# Swapping side chains in a nanobody against a CaiF/GrlA regulator

The target was a CaiF/GrlA family transcriptional regulator from Enterobacteriaceae.

Target sequence: MARKLKINPVIPECVADLKGYPLYIIVAYWGLRNNKTLTTTDVSRNFLITQQQSYDVLTYIYQEAQKQITATKRTLFNEHKRRISAFRILDIDKGILRTPKKRLHMPATTIYQLSQ

Starting nanobody, numbered sequentially along the chain: QVQLVESGGGPVEAGGSLRLSCAASGRTSSIEIMAWFRQAPGKEREFLSVLNWENGASSIADSVKGRFTMSRDPAKITVYLQMNGLKPEDTAVYYCAAGSELPYSMDNVEKYFDDWGQGTQVTVSS

Modelled complex:
């Protein structure tokens, strides 16, 4: 039987209080609290997730979570002419945390739920 | 450009423990991640764990979570795989790998690791 291959996310200490929320919320708060520009590489490195997972999370924040998360995006290019997205989290509506901290009943597009 | 040498394998009884080591040398400044893989006879190489070299954080694959842990010693430029509760199905050649970036995806994950060790045999008897 084929097993699903993934790298299980590691949660940085500065957002460990948000353990149990969907990953996109945790990543958004990580960016907000650190007041820093986020790249696909930064999220991948600090959460120990693939760059595809990192890209999907940041894209979801910017494109689908706009009602609750205010972010800006800049597109850069690396040495291989690949696009590198750089995001800055400006604000998060605190109502986003009214979802219970235990397992969330969310659509599949609220992807990358943390497992214990 | 990075040389990796695994050690610590060998025979062990079921339920036992081993600690594998992987010492890195050469152009080690390029190392961003280190990983452990294994390959059992007749099977595909299996990803086990990855470690962020800068801060030591590590992630363990679900198949061995709770039994295996990964750690590092930055002074010796060495990573470890602590294996507890060993089972006969853990019998494999264990490989250390180093990469300069996180994988893009888990499809064909091995291609994202630039340097590989020769492997060390772990044999778990009943």
């Amino acid at each position: 039987m084929a097993r699903k291959l993934k790298i299980n996310p590691v949660i940085p200490e500065c957002v460990a209080d948000l353990k149990g929320y969907p990953l996109y919320i945790i990543v958004a708060y990580w960016g907000l609290r650190n007041n820093k520009t986020l790249t696909t590489t930064d999220v991948s490195r600090n959460f120990l997730i693939t760059q595809q997972q990192s890209y999907d999370v940041l894209t979801y924040i910017y494109q689908e979570a706009q009602k609750q998360i205010t972010a800006t995006k800049r597109t850069l290019f690396n040495e291989h002419k690949r696009r590198i997205s750089a995001f800055r989290i400006l604000d998060i509506d605190k109502g986003i945390l009214r979802t219970p901290k235990k397992r969330l009943h969310m659509p599949a597009t609220t992807i990358y739920q943390l497992s214990q | 450009q990075v040389q990796l040498v695994e050690s610590g394998g060998g025979p062990v009884e079921a339920g036992g423990s081993l600690r594998l080591s992987c010492a890195a040398s050469g152009r080690t400044s390029s190392i961003e991640i280190m990983a452990w893989f294994r390959q059992a006879p007749g099977k595909e190489r299996e990803f086990l764990s990855v470690l962020n070299w800068e801060n030591g954080a590590s992630s363990i694959a679900d198949s061995v979570k709770g039994r295996f842990t990964m750690s590092r010693d930055p002074a010796k430029i060495t990573v470890y795989l602590q294996m507890n509760g060993l089972k006969p199905e853990d019998t494999a050649v264990y490989y250390c790998a180093a990469g300069s970036e996180l994988p893009y995806s888990m499809d064909n994950v091995e291609k994202y690791f630039d340097d590989w060790g020769q492997g060390t045999q772990v044999t778990v008897s009943s």

Every structure and outcome here came from computer prediction, with nothing measured in the lab.

## Isoleucine in place of Glu32, tyrosine in place of Glu101, leucine in place of Tyr104

In the starting nanobody, the first template, Glu32 in CDR1 formed a salt bridge with target Arg45. In CDR3, Glu101 grazed target Gln51, while Tyr104 lay against target Gln51 and Gln52, bonding backbone to backbone. Computed binding went down sharply. The mutant could not be placed reliably, perhaps because it lost both a charge pair and aromatic packing.

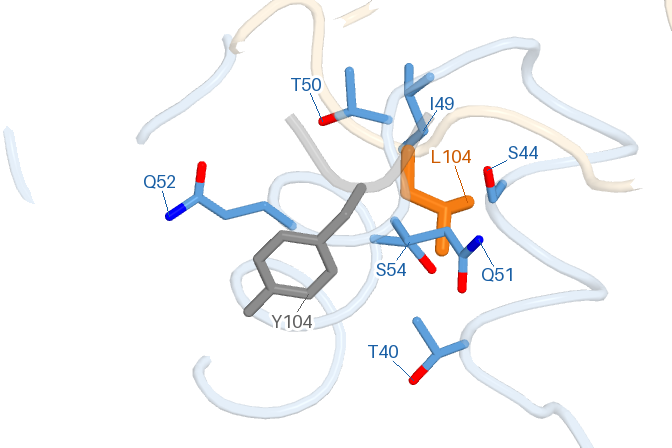
Leucine in place of Tyr104, overlaid on the template's pose near target Gln51 and Gln52, with the old side chain gray, the new orange and the target blue. Only one of the repeated predictions is pictured each time, with dashes for its possible hydrogen bonds; the text goes by what most predictions agree on, which may be fewer bonds.

## Tyrosine in place of both Val50 and Pro103

Val50 in CDR2 rested on target Ile7, and Pro103 shared a backbone hydrogen bond with target Gln51. The pair was predicted to be very harmful. No dependable pose emerged; two large rings may have crowded the interface.

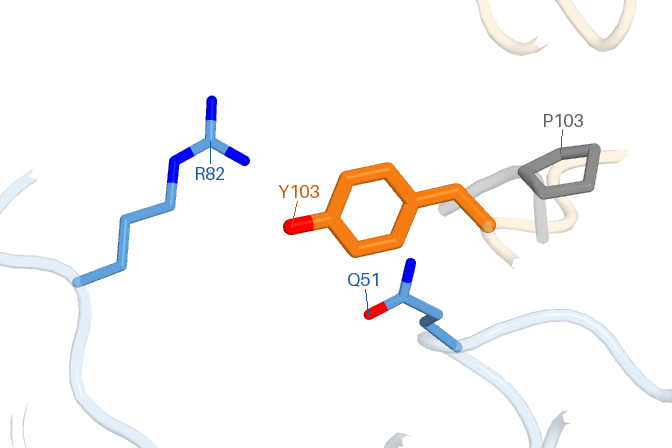
Tyrosine in place of Pro103, overlaid on the template's pose near target Gln51 and Arg82.

## Tryptophan in place of both Glu32 and Ala57

Glu32 paired with target Arg45, while Ala57 in CDR2 brushed target Val10 and Leu48. Computed binding went down. Trp32 lay against target Arg45 and Trp57 against target Val10 and Pro12, but this packing probably did not repay the lost salt bridge.

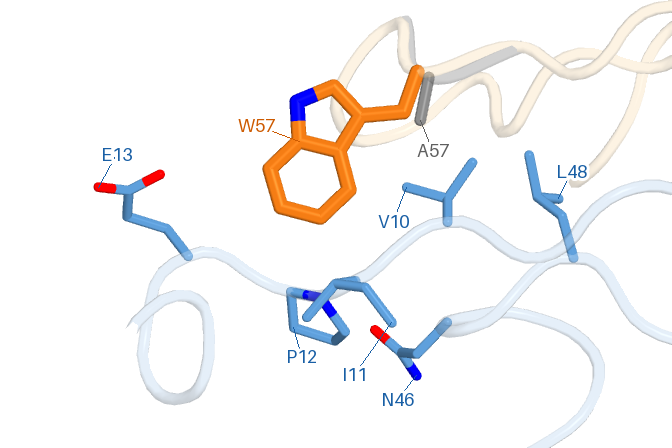
Tryptophan in place of Ala57, near target Val10 and Pro12.

## Leucine in place of Ala57, tyrosine in place of Ser105

Ala57 only skimmed target Val10 and Leu48, as Ser105 did target Thr50 and Gln52. The swaps were predicted to be harmless but no help, so the template stayed. Leu57 met target Val10 and Tyr105 hydrogen-bonded to target Gln52, gains possibly offset by lost CDR3 contacts with target Ser44 and Gln51.

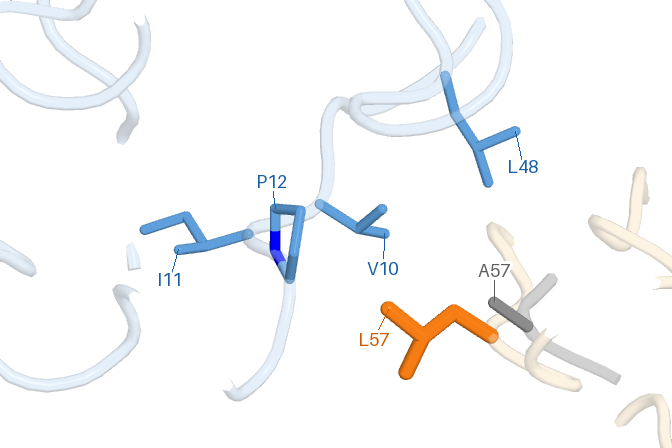
Leucine in place of Ala57, near target Val10 and Leu48.

## Glycine in place of Leu102, aspartate in place of Met106

Leu102 touched target Ser44 and bonded through its backbone to target Gln51. Met106 lay across target Leu5, Lys6, Ile7 and Thr50. Computed binding fell steeply, leaving no trustworthy pose. Glycine may have removed packing and loosened CDR3, though neither swap was tested alone.

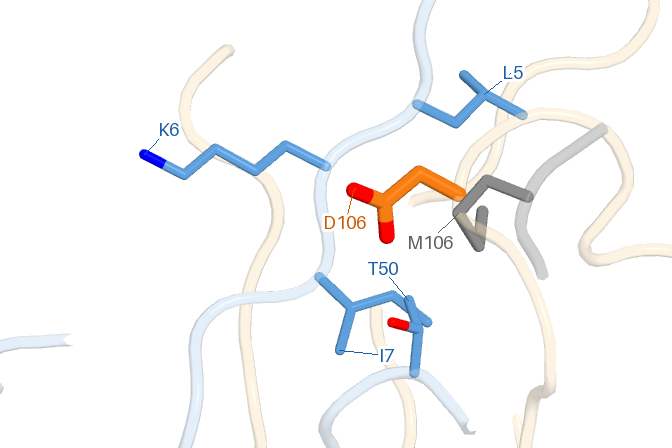
Aspartate in place of Met106, near target Leu5, Lys6, Ile7 and Thr50.

## Glutamine in place of Asn52, proline in place of Ser58, isoleucine in place of Leu102

Asn52 hydrogen-bonded to the backbone of target Arg45, Ser58 grazed target Val10 and Leu48, and Leu102 contacted target Ser44 and Gln51. This set was predicted to be strongly harmful, and its pose was uncertain. A longer amide, a constrained backbone or a differently branched side chain could each have spoiled the fit.

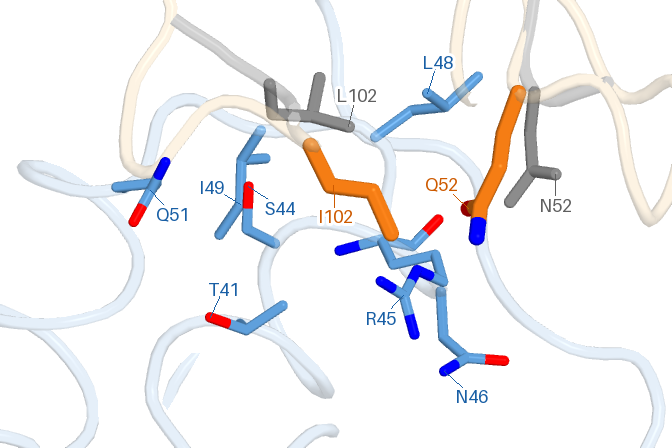
Isoleucine in place of Leu102 and glutamine in place of Asn52, overlaid on the template's pose near target Ser44 and Arg45.

## Arginine in place of Ala57, tryptophan in place of Ser59, asparagine in place of Leu102

Ser59 hydrogen-bonded to the backbone of target Asn8, Ala57 bordered target Val10, and Leu102 leaned on target Ser44. Computed binding dropped a long way. Without a reliable pose, the lost serine hydroxyl and the polar residue at 102 were only suspects.

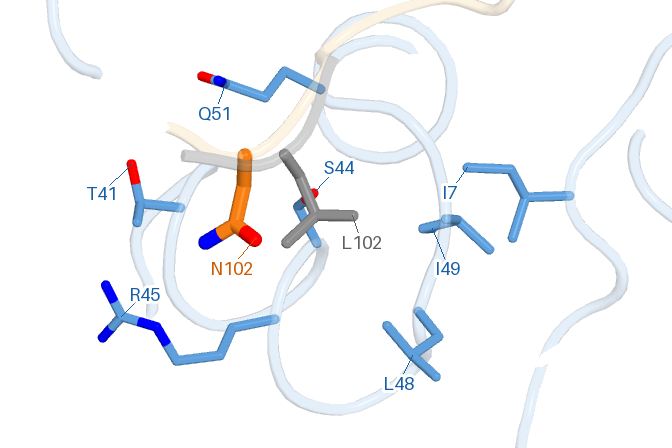
Asparagine in place of Leu102, overlaid on the template's pose near target Ser44 and Leu48.

## Glutamate in place of Leu102, proline in place of Asn108

Leu102 sat against target Ser44, whereas Asn108 had no lasting partner. The predicted harm was large, and the mutant found no settled position. Burying a charge at 102 may have been costly, or proline may have distorted the loop.

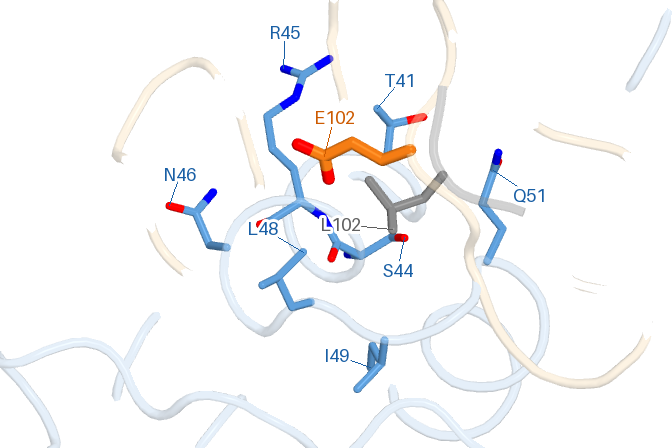
Glutamate in place of Leu102, overlaid on the template's pose near target Ser44 and Arg45.

## Alanine in place of Ser58, aspartate in place of Met106

Ser58 lightly touched target Val10 and Leu48, and Met106 covered target Leu5 through Ile7 and Thr50. Computed binding went up, and this mutant became the template.

Ala58 stayed peripheral, while Asp106 lay against target Lys4 and Leu5, sharing a backbone hydrogen bond with the latter. An acid plausibly suited this basic stretch of the target. In hindsight, glycine at 102 looked the likelier culprit in the earlier Asp106 mutant.

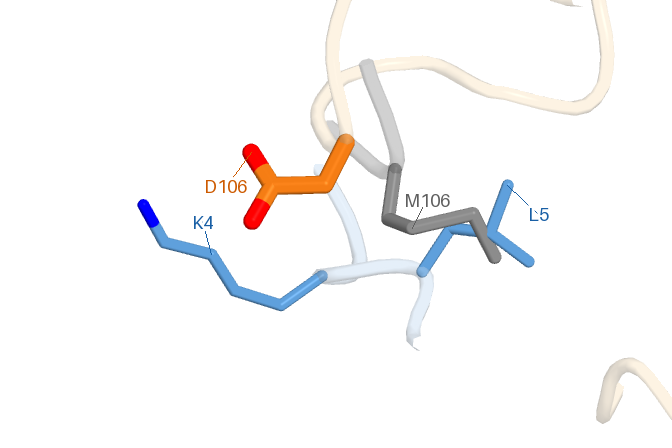
Aspartate in place of Met106, near target Lys4 and Leu5, with the earlier binder overlaid on the mutant's pose.

## Asparagine in place of Ala57, methionine in place of Leu102, aspartate in place of Ser105

In this template, Leu102 pressed on target Leu48, which Ala57 just reached, and Ser105 skimmed target Thr50 and Gln52. The trio was predicted to be helpful and was carried forward.

Met102 spread over target Ser44, Leu48 and Ile49, and Asn57 met target Val10, although some contacts with target Ile7, Asn8 and Gln51 disappeared. Flexible methionine may have followed this largely nonpolar patch better than leucine. Asp105 only grazed target Thr50, so contacts revealed no role for it.

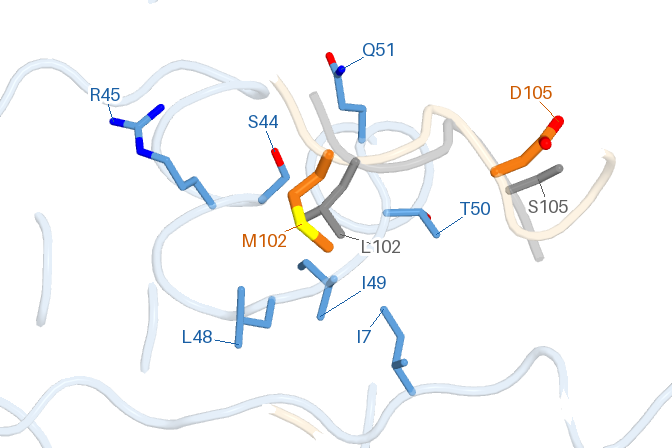
Methionine in place of Leu102 and aspartate in place of Ser105, near target Ser44, Leu48, Ile49 and Thr50.

## Leucine in place of both Asn52 and Met102, serine in place of Ala58

Asn52 bonded to the backbone of target Arg45, Met102 covered target Ser44, Leu48 and Ile49, and Ala58 brushed target Val10 and Leu48. Computed binding went far down. Both leucines touched target Arg45, but Leu52 could not supply the hydrogen bond, and Leu102 no longer packed against target Leu48 or Ile49. Either loss could have mattered.

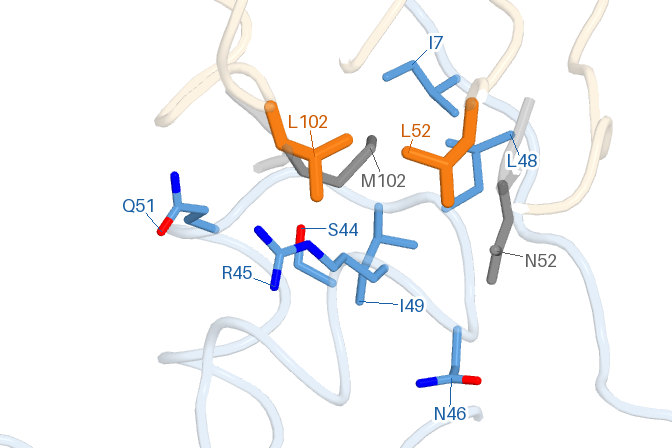
Leucine in place of Met102 and Asn52, near target Ser44, Arg45 and Leu48.

## Leucine in place of both Pro103 and Asp105, glutamate in place of Asp106

Pro103 held its backbone bond to target Gln51, while both aspartates lay loosely beside target Thr50. The mutant was predicted to bind far more weakly and had no credible pose. Proline may have been holding CDR3 in shape for backbone pairing.

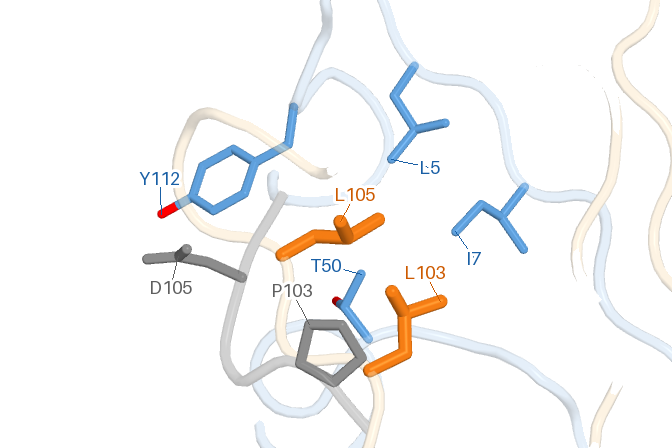
Leucine in place of Pro103 and Asp105, near target Leu5, Ile7 and Thr50.

## Tryptophan in place of Tyr104, glutamine in place of Asn108

Tyr104 hydrogen-bonded with target Gln51 and Gln52 but now packed only against the latter. Asn108 made no steady contact. Computed binding rose, and both swaps entered the template.

Trp104 lay against both target glutamines and kept the bonds to Gln52, while Gln108 merely brushed target Lys6. Met102 and Pro103 also reached target Ile7, and Ile60 regained its backbone bond to target Asn8. The broader ring probably helped seat the loop, though its contribution was not isolated.

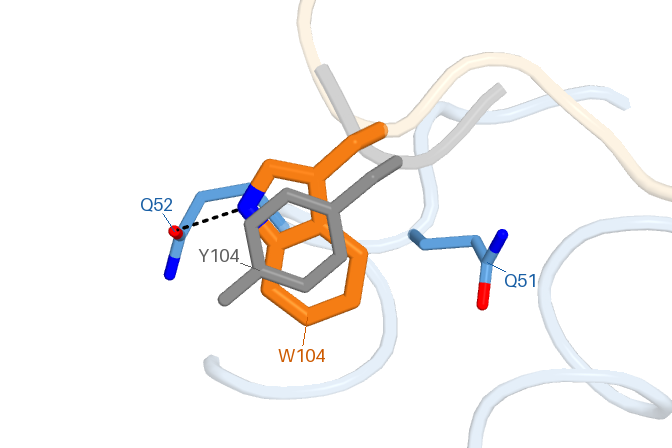
Tryptophan in place of Tyr104, beside target Gln51 and Gln52.

## Arginine in place of Glu32, alanine in place of Met102, glutamate in place of Asp106

Glu32 paired with target Arg45, Met102 spanned target Ile7, Ser44, Arg45 and Leu48, and Asp106 hovered near target Arg3 through Lys6. These swaps were predicted to be severely harmful. The pose was unresolved, but repulsion between arginines and lost methionine packing were plausible causes.

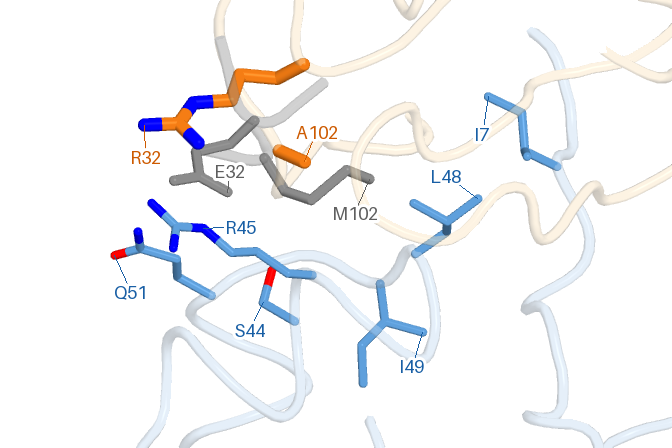
Alanine in place of Met102 and arginine in place of Glu32, near target Ile7, Arg45 and Leu48.

## Tyrosine in place of Asn52, serine in place of Asp105, glutamine in place of Asp107

Asn52 bonded to the backbone of target Arg45, Asp105 skimmed target Thr50, and Asp107 formed a salt bridge with target Arg3. Computed binding declined. Tyr52 kept the packing without the hydrogen bond, and Gln107 only grazed target Arg3 and Lys4. Losing two polar links likely outweighed the contacts gained elsewhere.

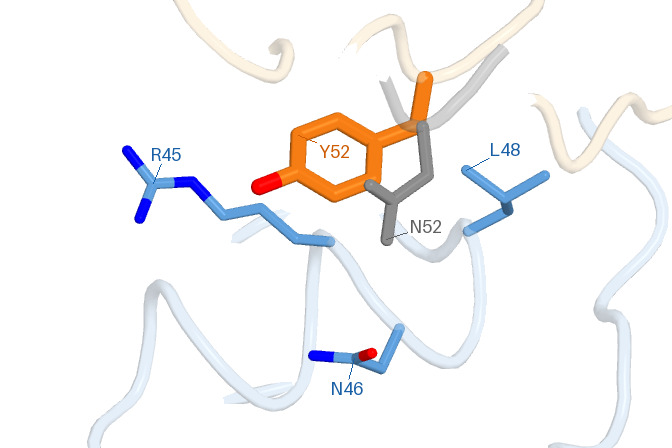
Tyrosine in place of Asn52, near target Arg45, Asn46 and Leu48.

## Alanine in place of Ser59, glycine in place of Pro103

Ser59 bonded to the backbone of target Asn8 and touched target Leu48; Pro103 contacted target Ile7 and Gln51. The result was a large fall in computed binding, with no convincing pose. A missing hydroxyl or a floppier CDR3 could have been responsible.

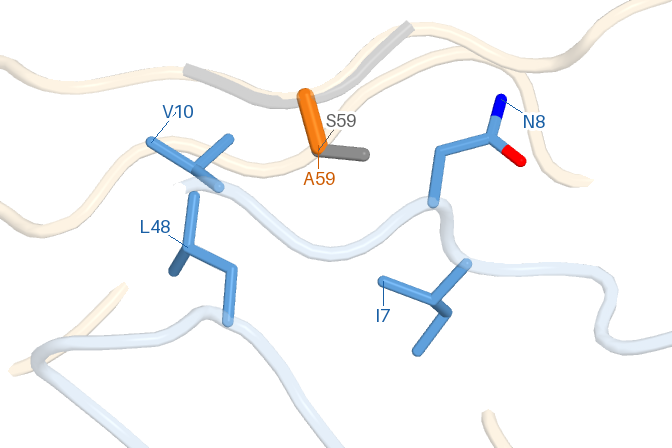
Alanine in place of Ser59, overlaid on the template's pose near target Asn8 and Leu48.

## Methionine in place of Trp104, glutamine in place of Asp105

Trp104 covered target Gln51 and Gln52, while Asp105 scarcely met target Thr50. The pair was predicted to be harmful. Met104 still leaned on target Gln51 but kept only the backbone bond to target Gln52, suggesting that a broad ring fitted better. The lost charge at 105 may also have counted.

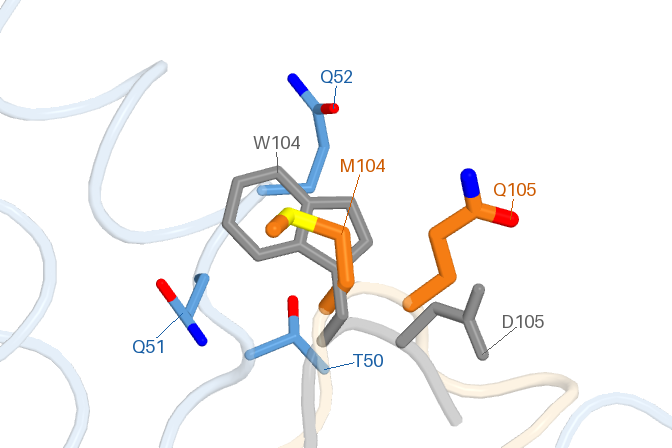
Methionine in place of Trp104 and glutamine in place of Asp105, near target Thr50, Gln51 and Gln52.

## Aspartate in place of Asn55, asparagine in place of Asp105

Asn55 in CDR2 just reached target Asn46, as Asp105 did target Thr50. Computed binding went down. Both new residues stayed peripheral, and Val109 shifted from target Ile7 to Leu5. The contacts offered no clear explanation.

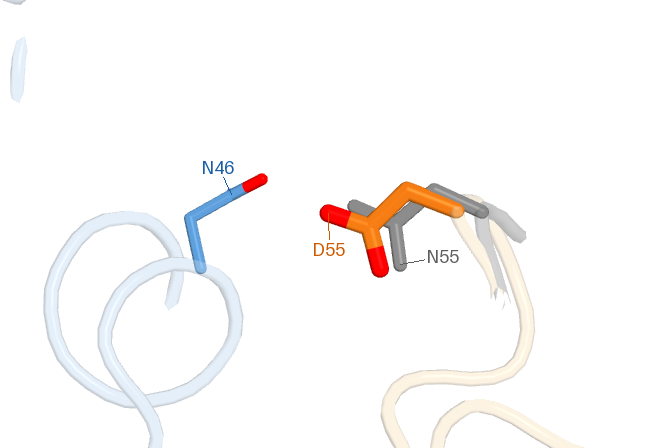
Aspartate in place of Asn55, beside target Asn46.

## What this target wants from a binder

The best design was the template carrying Asn57, Ala58, Met102, Trp104, Asp105, Asp106 and Gln108. Its computed binding was far above that of the start, and its interface was predicted with confidence.

Final sequence: QVQLVESGGGPVEAGGSLRLSCAASGRTSSIEIMAWFRQAPGKEREFLSVLNWENGNASIADSVKGRFTMSRDPAKITVYLQMNGLKPEDTAVYYCAAGSEMPWDDDQVEKYFDDWGQGTQVTVSS

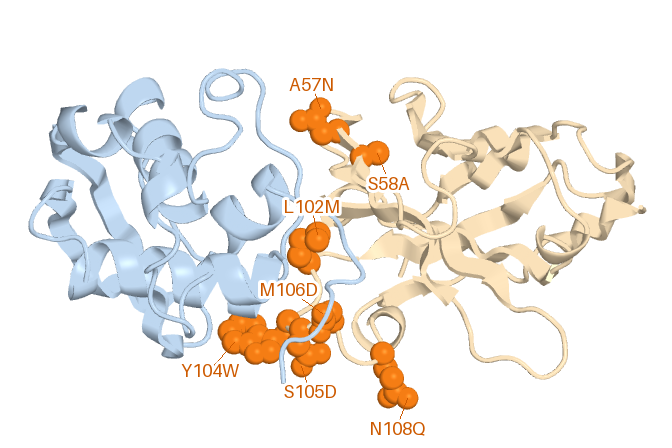
The whole final complex, with the target pale blue, the binder pale orange and the changed side chains as orange spheres.

The predictions favored a CDR3 with a long, flexible, nonpolar methionine at 102 against target Ile7, Ser44, Arg45 and Leu48, proline at 103 pairing with the backbone of target Gln51, and a broad aromatic ring at 104 over target Gln51 and Gln52.

Around that core, they favored acids at 32 and 107 facing target Arg45 and Arg3, and the short polar Asn52 and Ser59 bonding to the target's backbone. Framework Phe47 rested on target Lys6 and Ile7, while Ile60 and Asp62 bonded to target Asn8. Aspartates at 105 and 106 accompanied gains, possibly by complementing the target's basic N-terminal stretch.

The predictions disfavored mutants with tiny, polar or beta-branched residues at 102, nonaromatic residues at 104, or replacements for Glu32, Asn52, Ser59 or Pro103. Extra bulk at 57 brought no computed gain. Because every mutant combined swaps, each of these single-position preferences remained an inference.